The starting design was an antibody Fv that used loops from both its heavy chain (HC) and light chain (LC) to sit across a helical face and an adjoining loop of the target, a gammaproteobacterial sequence annotated as dihydroorotate dehydrogenase. All structures and binding effects described here were computed and would need confirmation by experiment.

Target sequence: MELSVTTTMQIILCNCPDEQIAEQIARQLLSMQQAACINILPGVRSIYRWQGQIETSVEVAMLIKAPVAQFDAISQTICRLHPYTVPEIIAVPVTQGFLPYLHWVNEECLPNE

Starting design: VH: QVQLQESGPGLVKPSETLSLTCTVSGFSISYIGFHWVRQAPGKGLEWLGVIFYNGNTQYNTPFTSRLTISVDTSKNQFSLKLSSVTAADTAVYYCARLVKEDGDHWGQGTLVTVSS VL: EIVLTQSPDFQSVTPKEKVTITCRASQSVDGFLHWYQQKPDQSPKLLIKHTNKLHSGIPSRFSGSGSGTDFTLTINSLEAEDAATYYCQQTTADTDTFGQGTKLEIK

The two are predicted to dock like this:
């Protein structure tokens, strides 16, 4: 039985301090063809430990739809642009998807498109 | 209390390689990007390049053939090498960590003179 | 390469006046436009980040605005200590560039 890789897509999660920063980063990722679509979700309450203290903040989440191969490029772009010293950049693999949508994501991130 | 300090020779002969090191204290350099910026006497700021946590670099276009930025995480240092220097490369060189929520951190700057 | 052109190159100013410095980008920078102050023999100092976000510890007389390709730094009531050279910087994902600088001197 041949194992096939049915998806080359991931969703990268990254939180931003506000919608302005999230939109600015999203536009750069799209213009560089590193991602095909970014959902911006306001109203995230984050609770975390930082430098020995428990912190609470209100953030905006980005859901970045991109080919798996783009993770390093996206991470570098986010690290360059993001106001946080250690931004949250984590990925969830897409295990199934509507094939025309998956193809669209891959096509949008090709360098000669 | 993040501190950056440039070090290296203040005088370099034409056609040789300018070599500088930035020592970072109060923060691990394995997290995010660090920059080199220079300023010729009486002139404006010129961005040279950045090195990221994974060792990847981006260089300002005029310098892509002459510039190397590298990192030594064990020493919490990153370095600049600029080859084939001329008098036009005389400048104050800064290492920096730019535009984060805690602001900027710049070294004091070190003057490098290119002279025979 | 994105070129940033500041205006004016130089301005002699009187304390308490409102001062406006402009920065024009050769293409959109998606709001990744920052402002720095540099006094003689000192490292640059961040004033405004991401177009309009005042950095912590910077006096409220400084403000930034703009969008697309046109950006402005405003000093609403100039103080003598504000005599310095001011630079805009763009940080799009490909490269950074700085404007050529605007020098403010006190009359």
């Amino acid at each position: 039985m041949e194992l096939s890789v049915t998806t080359t897509m991931q969703i990268i999660l990254c939180n931003c301090p506000d919608e302005q920063i999230a939109e600015q980063i999203a536009r750069q990722l799209l213009s560089m063809q590193q991602a095909a679509c970014i959902n911006i979700l306001p109203g995230v309450r984050s609770i975390y430990r930082w430098q020995g203290q428990i912190e609470t903040s209100v953030e905006v989440a980005m859901l970045i739809k991109a080919p798996v191969a783009q993770f390093d490029a996206i991470s570098q772009t986010i690290c360059r642009l993001h106001p946080y010293t250690v931004p949250e950049i984590i990925a969830v693999p897409v295990t199934q998807g509507f094939l025309p949508y998956l193809h669209w994501v891959n096509e949008e991130c090709l360098p000669n498109e | 209390q993040v501190q950056l300090q440039e070090s290296g020779p203040g005088l370099v002969k034409p056609s040789e390689t300018l070599s500088l090191t930035c020592t970072v204290s109060g923060f691990s350099i394995s997290y995010i990007g660090f920059h080199w910026v220079r300023q010729a006497p009486g002139k404006g700021l010129e961005w040279l390049g950045v090195i990221f946590y994974n060792g990847n670099t981006q260089y300002n276009t005029p310098f892509t053939s002459r510039l190397t930025i590298s990192v030594d995480t064990s020493k919490n240092q990153f370095s600049l090498k600029l080859s084939s220097v001329t008098a036009a490369d005389t400048a104050v060189y800064y290492c920096a960590r730019l535009v984060k929520e805690d602001g900027d951190h710049w070294g004091q700057g070190t003057l490098v003179t290119v002279s025979s | 390469e994105i070129v940033l052109t500041q205006s004016p190159d130089f301005q002699s100013v009187t304390p308490k006046e409102k001062v406006t410095i402009t920065c024009r980008a050769s293409q959109s920078v998606d709001g990744f436009l920052h402002w720095y102050q540099q006094k003689p023999d000192q490292s640059p100092k961040l004033l405004i980040k991401h177009t309009n976000k005042l950095h912590s510890g910077i006096p409220s007389r400084f403000s930034g605005s703009g969008s697309g390709t046109d950006f402005t730094l405003t000093i609403n009531s100039l103080e003598a200590e504000d005599a310095a050279t001011y630079y805009c910087q763009q940080t799009t994902a490909d490269t950074d560039t700085f404007g050529q600088g605007t020098k403010l001197e006190i009359k």

Residues are numbered sequentially along each chain, not by an antibody scheme, and those without an HC or LC prefix belong to the target.

The light chain covered the stretch from Asp18 to Met32. LC Lys53 formed a salt bridge with Asp18, LC His50 and LC Asn52 hydrogen-bonded to Gln20, and LC Phe32 lay against Gln24, Ile25, Gln28 and Leu81. The heavy chain held the loop from His82 to Val86 through CDR-H1 and CDR-H3. The chains converged on Arg80, which paired with LC Asp96, rested against HC Phe52, and hydrogen-bonded to HC Gln58 and the CDR-L3 backbone. Each trial placed a mutation in the best design so far, the incumbent, and was judged against it.

## Trial 1: HC K100V

Carrying HC K100V, the modelled complex appeared far less stable than the starting one, which remained the incumbent. HC Lys100, in CDR-H3, had hydrogen-bonded to the backbone of Cys79 and His82 and leaned on Pro83. Here a target helix ends, typically leaving carbonyl oxygens free to accept bonds from an amine. Valine is short and has no side-chain donor, but the variant could not be placed reliably, so this explanation remained an inference.

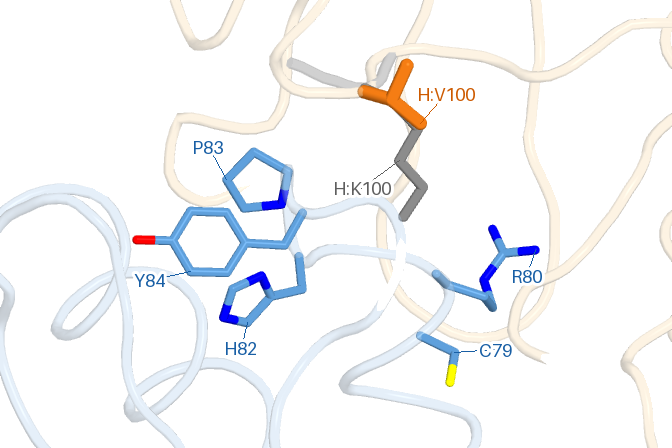
HC K100V near Cys79, His82 and Pro83, with the old side chain in gray, the new one in orange and target residues in blue. Each close-up shows one of several predicted models, with close polar atoms joined by dashes; the description keeps to bonds found in a majority of the models.

## Trial 2: HC G33L

Predicted binding went up with HC G33L, and the mutation was carried forward. The glycine in CDR-H1 had made no lasting contact, whereas leucine reached Cys79. Covering this fairly nonpolar residue probably outweighed the accompanying loss of packing between HC Tyr31 and Val86.

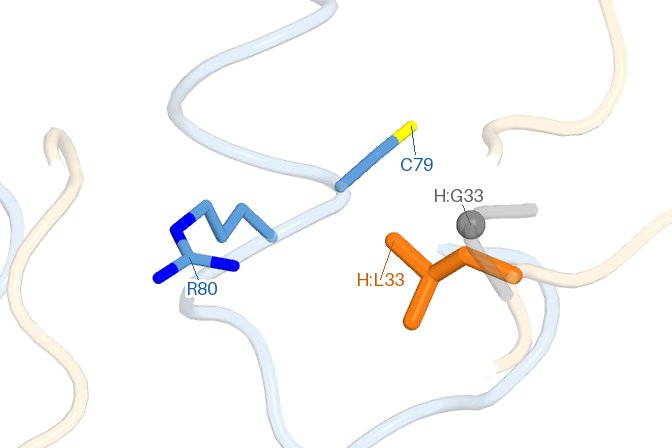
HC G33L beside Cys79 and Arg80.

## Trial 3: HC K100Y

Under HC K100Y, computed binding was essentially unaffected, and the incumbent stood. The lysine's hydrogen bonds disappeared, but tyrosine lay along Pro83, Tyr84 and Thr85, and the backbone of LC Asp30 gained a bond to Gln24. Broad aromatic packing may have compensated for the lost polar contacts.

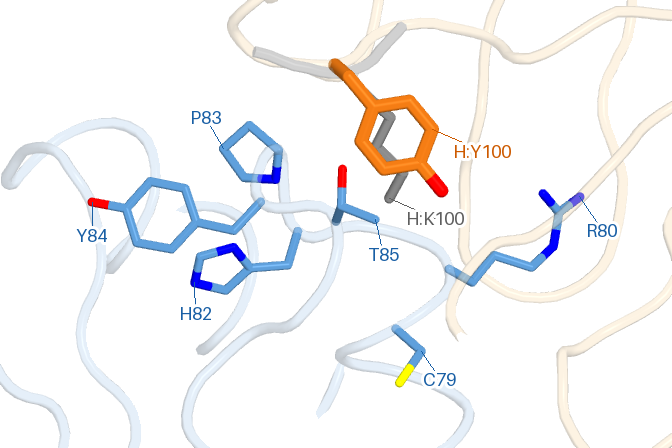
HC K100Y with Cys79, His82, Pro83, Tyr84 and Thr85.

## Trial 4: HC E101K

When the binder took on HC E101K, its engagement was predicted to be preserved, and the mutation was not kept. Both CDR-H3 residues made a backbone-to-backbone hydrogen bond with Pro83 and rested on Tyr84; lysine also touched Pro83. Tolerance of a charge reversal suggested that the main chain mattered more here than the charge.

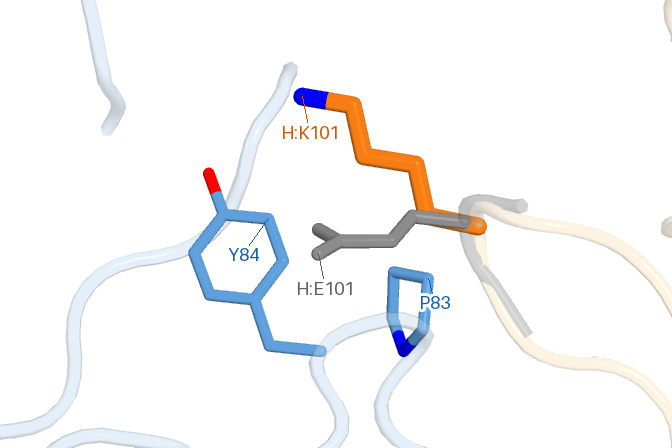
HC E101K next to Pro83 and Tyr84.

## Trial 5: HC K100Q

For HC K100Q, predicted affinity was lower, so lysine stayed. Glutamine only grazed the loop from His82 to Thr85. Although it can donate hydrogen bonds, it is shorter and uncharged, and apparently supplied neither the lysine's bonds to the target backbone nor the tyrosine's packing.

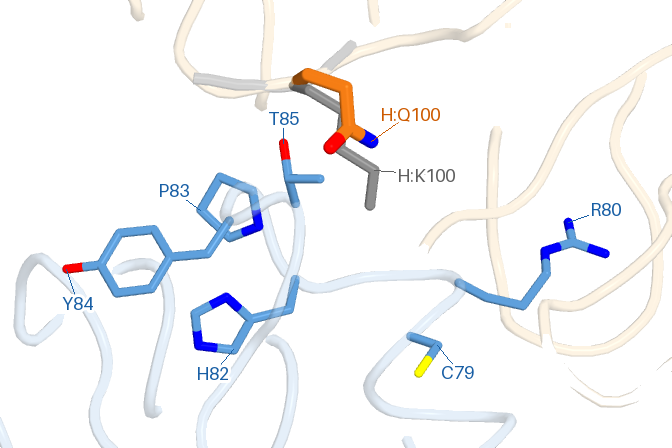
HC K100Q with Cys79 and the loop from His82 to Thr85.

## Trial 6: LC D94N

With LC D94N, modelled binding came out about equal to that of the incumbent, which was retained. The aspartate in CDR-L3 had only brushed Met32 and Arg80, while asparagine hydrogen-bonded to Arg80 through its backbone. That arginine already had polar partners, so another may have added little.

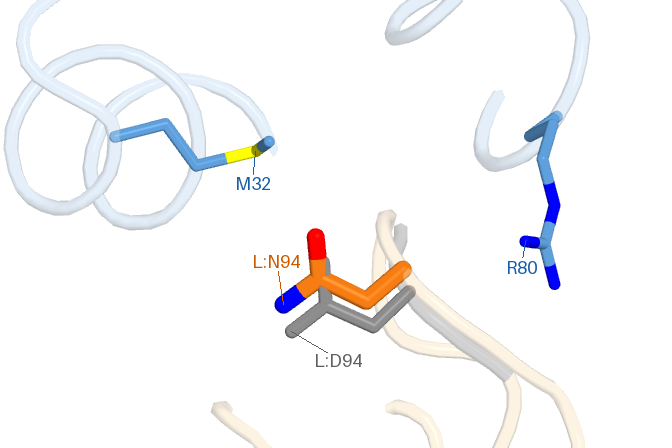
LC D94N near Met32 and Arg80.

## Trial 7: HC F52Y

Carrying HC F52Y, the computed complex appeared as stable as the incumbent, and phenylalanine was kept. Either ring at this CDR-H2 position lay against Gln76 and Arg80. The added hydroxyl found no hydrogen-bonding partner on the target, suggesting that the shared aromatic surface did the work.

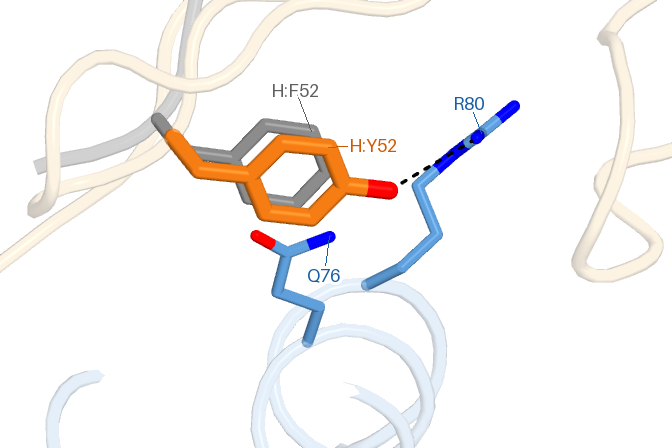
HC F52Y against Gln76 and Arg80.

## Trial 8: HC I32T

Predicted binding rose with HC I32T, which joined HC G33L in the incumbent. Isoleucine in CDR-H1 had simply rested on Thr85. Threonine, similarly branched but bearing a hydroxyl, kept that contact and hydrogen-bonded to the Thr85 backbone, a plausible source of the gain. Elsewhere, HC Leu33 came to touch Arg80, and HC Arg97 lost its hydrogen bond to Thr85.

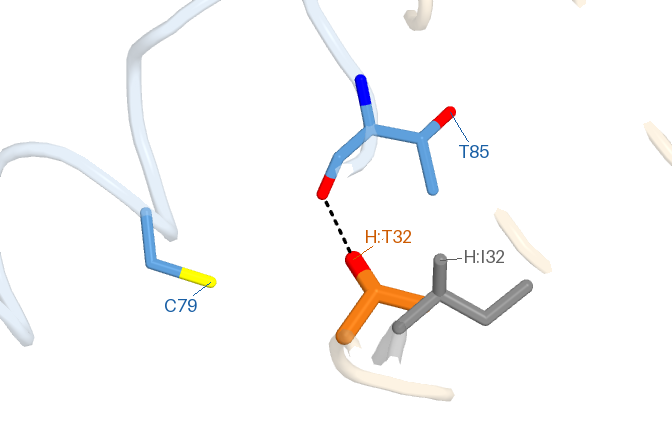
HC I32T with Cys79 and Thr85.

## Trial 9: HC V50A

Under HC V50A, binding was predicted to be about the same, and the mutation was set aside. The valine in CDR-H2 had scarcely reached Arg80, and alanine made no consistent contact, while HC Arg97 settled against Thr85. Trimming so marginal a side chain presumably cost little.

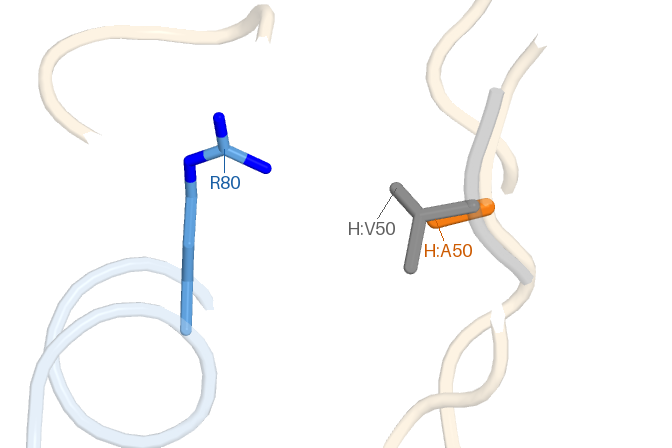
HC V50A near Arg80.

## Trial 10: HC E101R

When the binder took on HC E101R, its modelled engagement was preserved, leaving the incumbent in place. Arginine kept the main-chain bond with Pro83 and the packing against Tyr84, and added a hydrogen bond to Tyr84. That addition brought no evident benefit, again suggesting that the contacts common to glutamate, lysine and arginine were sufficient.

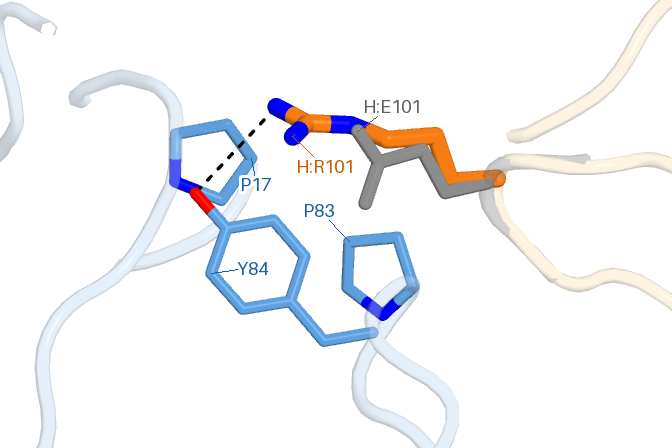
HC E101R with Pro17, Pro83 and Tyr84.

## Trial 11: HC Y31M

For HC Y31M, computed binding held steady, and tyrosine was retained. The CDR-H1 tyrosine had only skimmed Thr85 and Val86, whereas flexible methionine packed against Val86. HC Tyr53 also gained a hydrogen bond to the Gln76 backbone, and HC Arg97 met Thr85. These added contacts did not explain the neutral result.

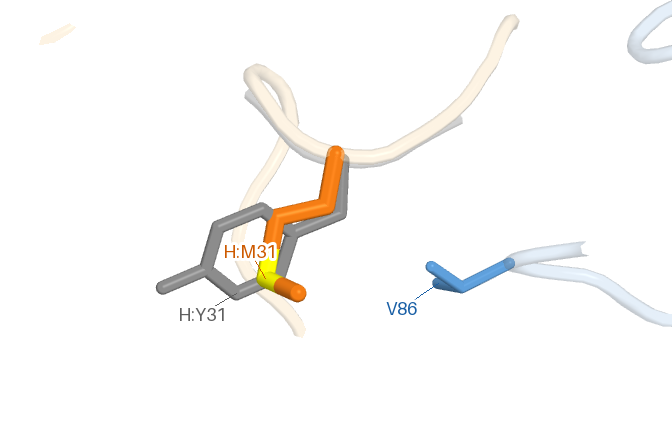
HC Y31M beside Val86.

## Trial 12: LC G31L

With LC G31L, predicted binding came out weaker than for the incumbent, and the mutation was discarded. Leucine in CDR-L1 pressed against Gln20 and Gln24, but the glycine's backbone hydrogen bond to Gln24 was lost. So were the bonds from LC His50 and LC Asn52 to Gln20, and the contact of LC Lys53 with Ile21. The added bulk probably pushed the neighbouring CDR-L2 away from the helix.

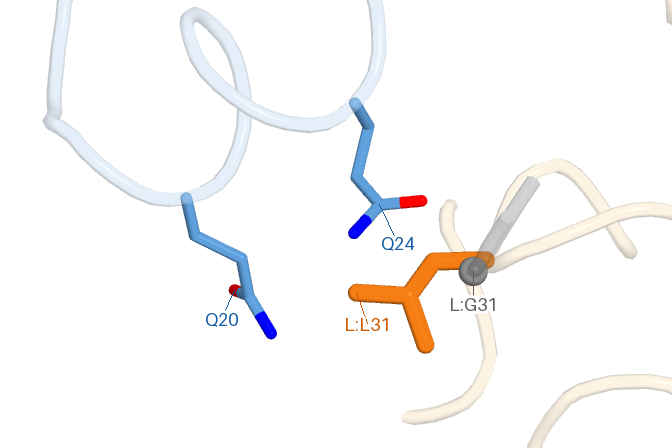
LC G31L next to Gln20 and Gln24.

## Trial 13: LC K53I

Carrying LC K53I, the modelled complex appeared less stable, so the incumbent was unchanged. The CDR-L2 lysine had offered its charge to Asp18 and its aliphatic stem to Ile21; isoleucine engaged neither. LC His50 and LC Asn52 also lost their bonds to Gln20, and LC Thr92 its packing against Gln28, although the LC Asp30 backbone gained a bond to Gln24. The salt bridge seemed to help anchor the whole loop.

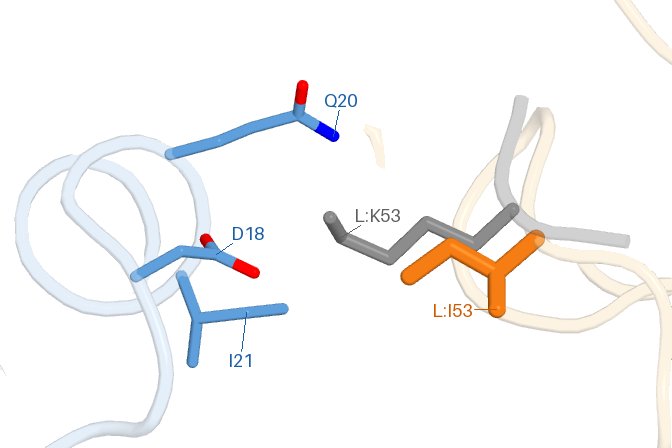
LC K53I with Asp18, Gln20 and Ile21.

## Trial 14: LC F32I

Computed binding went up with LC F32I, and this variant became the incumbent. Isoleucine in CDR-L1 gave up the ring's contact with Ile25 but kept Gln24, Gln28 and Leu81. Around it, LC His50 gained a hydrogen bond to Gln24, LC Thr91 met Leu81, and LC Ala93 settled on Thr77. A smaller hydrophobic side chain may have let the light chain sit closer.

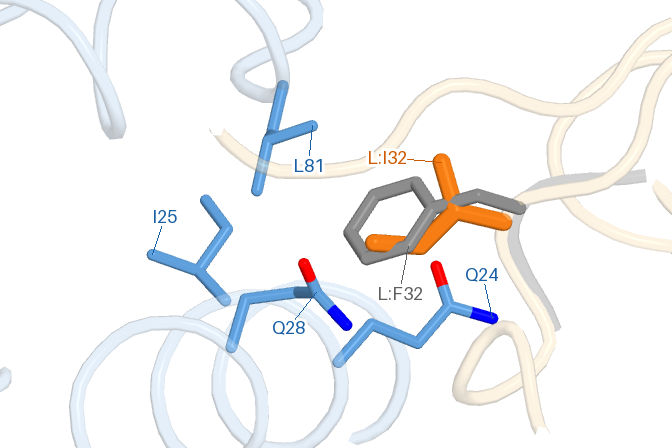
LC F32I among Gln24, Ile25, Gln28 and Leu81.

## Trial 15: HC K100S

Under HC K100S, predicted binding was worse, and the mutation was dropped. Serine made only glancing contact with Pro83 and Thr85, and HC Tyr53 lost a contact with Cys79. The serine hydroxyl probably lay too near its own main chain to reach the carbonyls that lysine had bound.

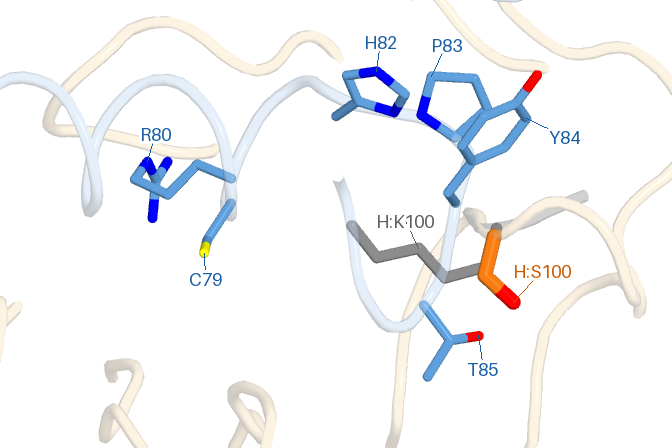
HC K100S near Cys79, His82, Pro83 and Thr85.

## Trial 16: HC K100G

When the binder took on HC K100G, its engagement was predicted to be impaired, so lysine again remained. Glycine hardly met Pro83 and made no bonds to Cys79 or His82. HC Arg97 recovered its hydrogen bond to Thr85, but this apparently could not offset the missing side chain.

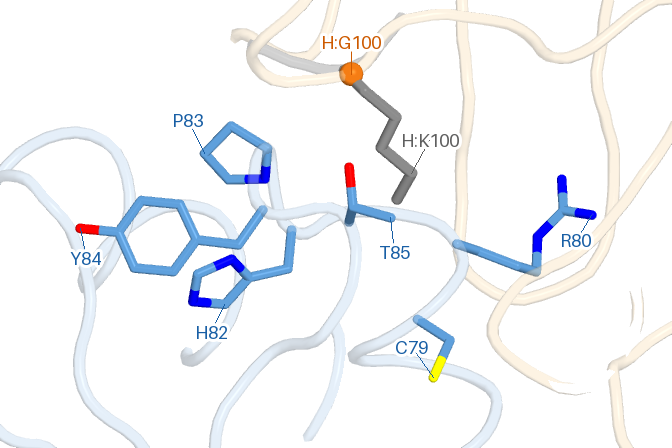
HC K100G with Cys79, His82 and Pro83.

## Trial 17: LC D96N

For LC D96N, computed affinity was lower, and aspartate was kept. The salt bridge from this CDR-L3 position to Arg80 dwindled to a faint contact, while LC Thr91 lost its packing with Leu81 and LC Ala93 with Thr77. Because asparagine is nearly the same shape as aspartate, the missing negative charge was the likeliest cause.

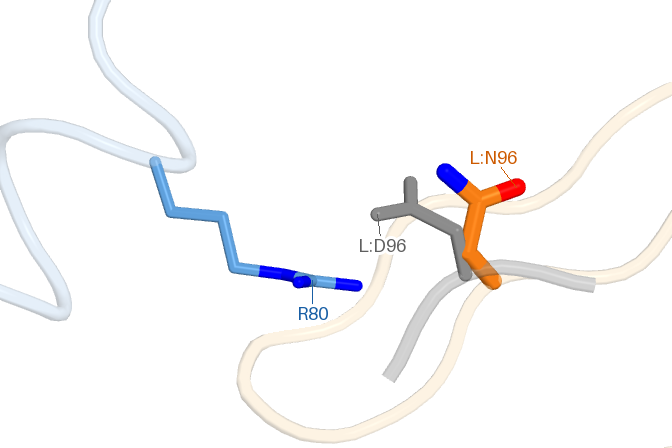
LC D96N beside Arg80.

## The final design and the target's preferences

The best design overall came from trial 14 and combined HC G33L, HC I32T and LC F32I. It was predicted to bind far better than the starting design, with moderate confidence in the modelled interface.

Final design: VH: QVQLQESGPGLVKPSETLSLTCTVSGFSISYTLFHWVRQAPGKGLEWLGVIFYNGNTQYNTPFTSRLTISVDTSKNQFSLKLSSVTAADTAVYYCARLVKEDGDHWGQGTLVTVSS VL: EIVLTQSPDFQSVTPKEKVTITCRASQSVDGILHWYQQKPDQSPKLLIKHTNKLHSGIPSRFSGSGSGTDFTLTINSLEAEDAATYYCQQTTADTDTFGQGTKLEIK

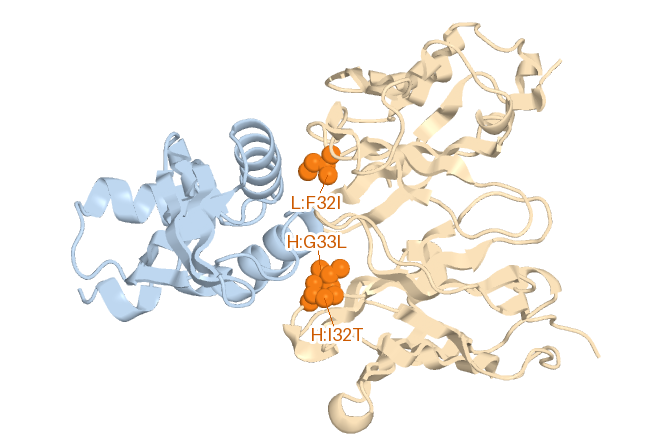
The whole final complex, with the target in pale blue, the binder in pale orange and the side chains that differ from the start as orange spheres.

At the centre of the site, the predictions favoured enclosing Arg80 with a negative charge at LC 96, supported by hydrogen bonds from HC Gln58 and the CDR-L3 backbone. Either phenylalanine or tyrosine served at HC 52, and leucine was preferred to glycine at HC 33, where it covered Cys79 and Arg80.

Along the adjoining loop, they favoured side chains that bonded to the target's backbone: threonine at HC 32 and a long, charged lysine at HC 100. Of the replacements tried for that lysine, only tyrosine matched it, apparently through packing. On the light-chain side, they favoured lysine at LC 53 opposite Asp18, glycine at LC 31 and a compact hydrophobic residue at LC 32.

The changes to avoid, by these predictions, were valine, glutamine, serine or glycine at HC 100, bulk at LC 31, and removal of the salt bridge to Asp18 or Arg80. HC 31, HC 50, HC 101 and LC 94 tolerated the substitutions tried, but extra contacts at such positions did not in themselves improve predicted binding.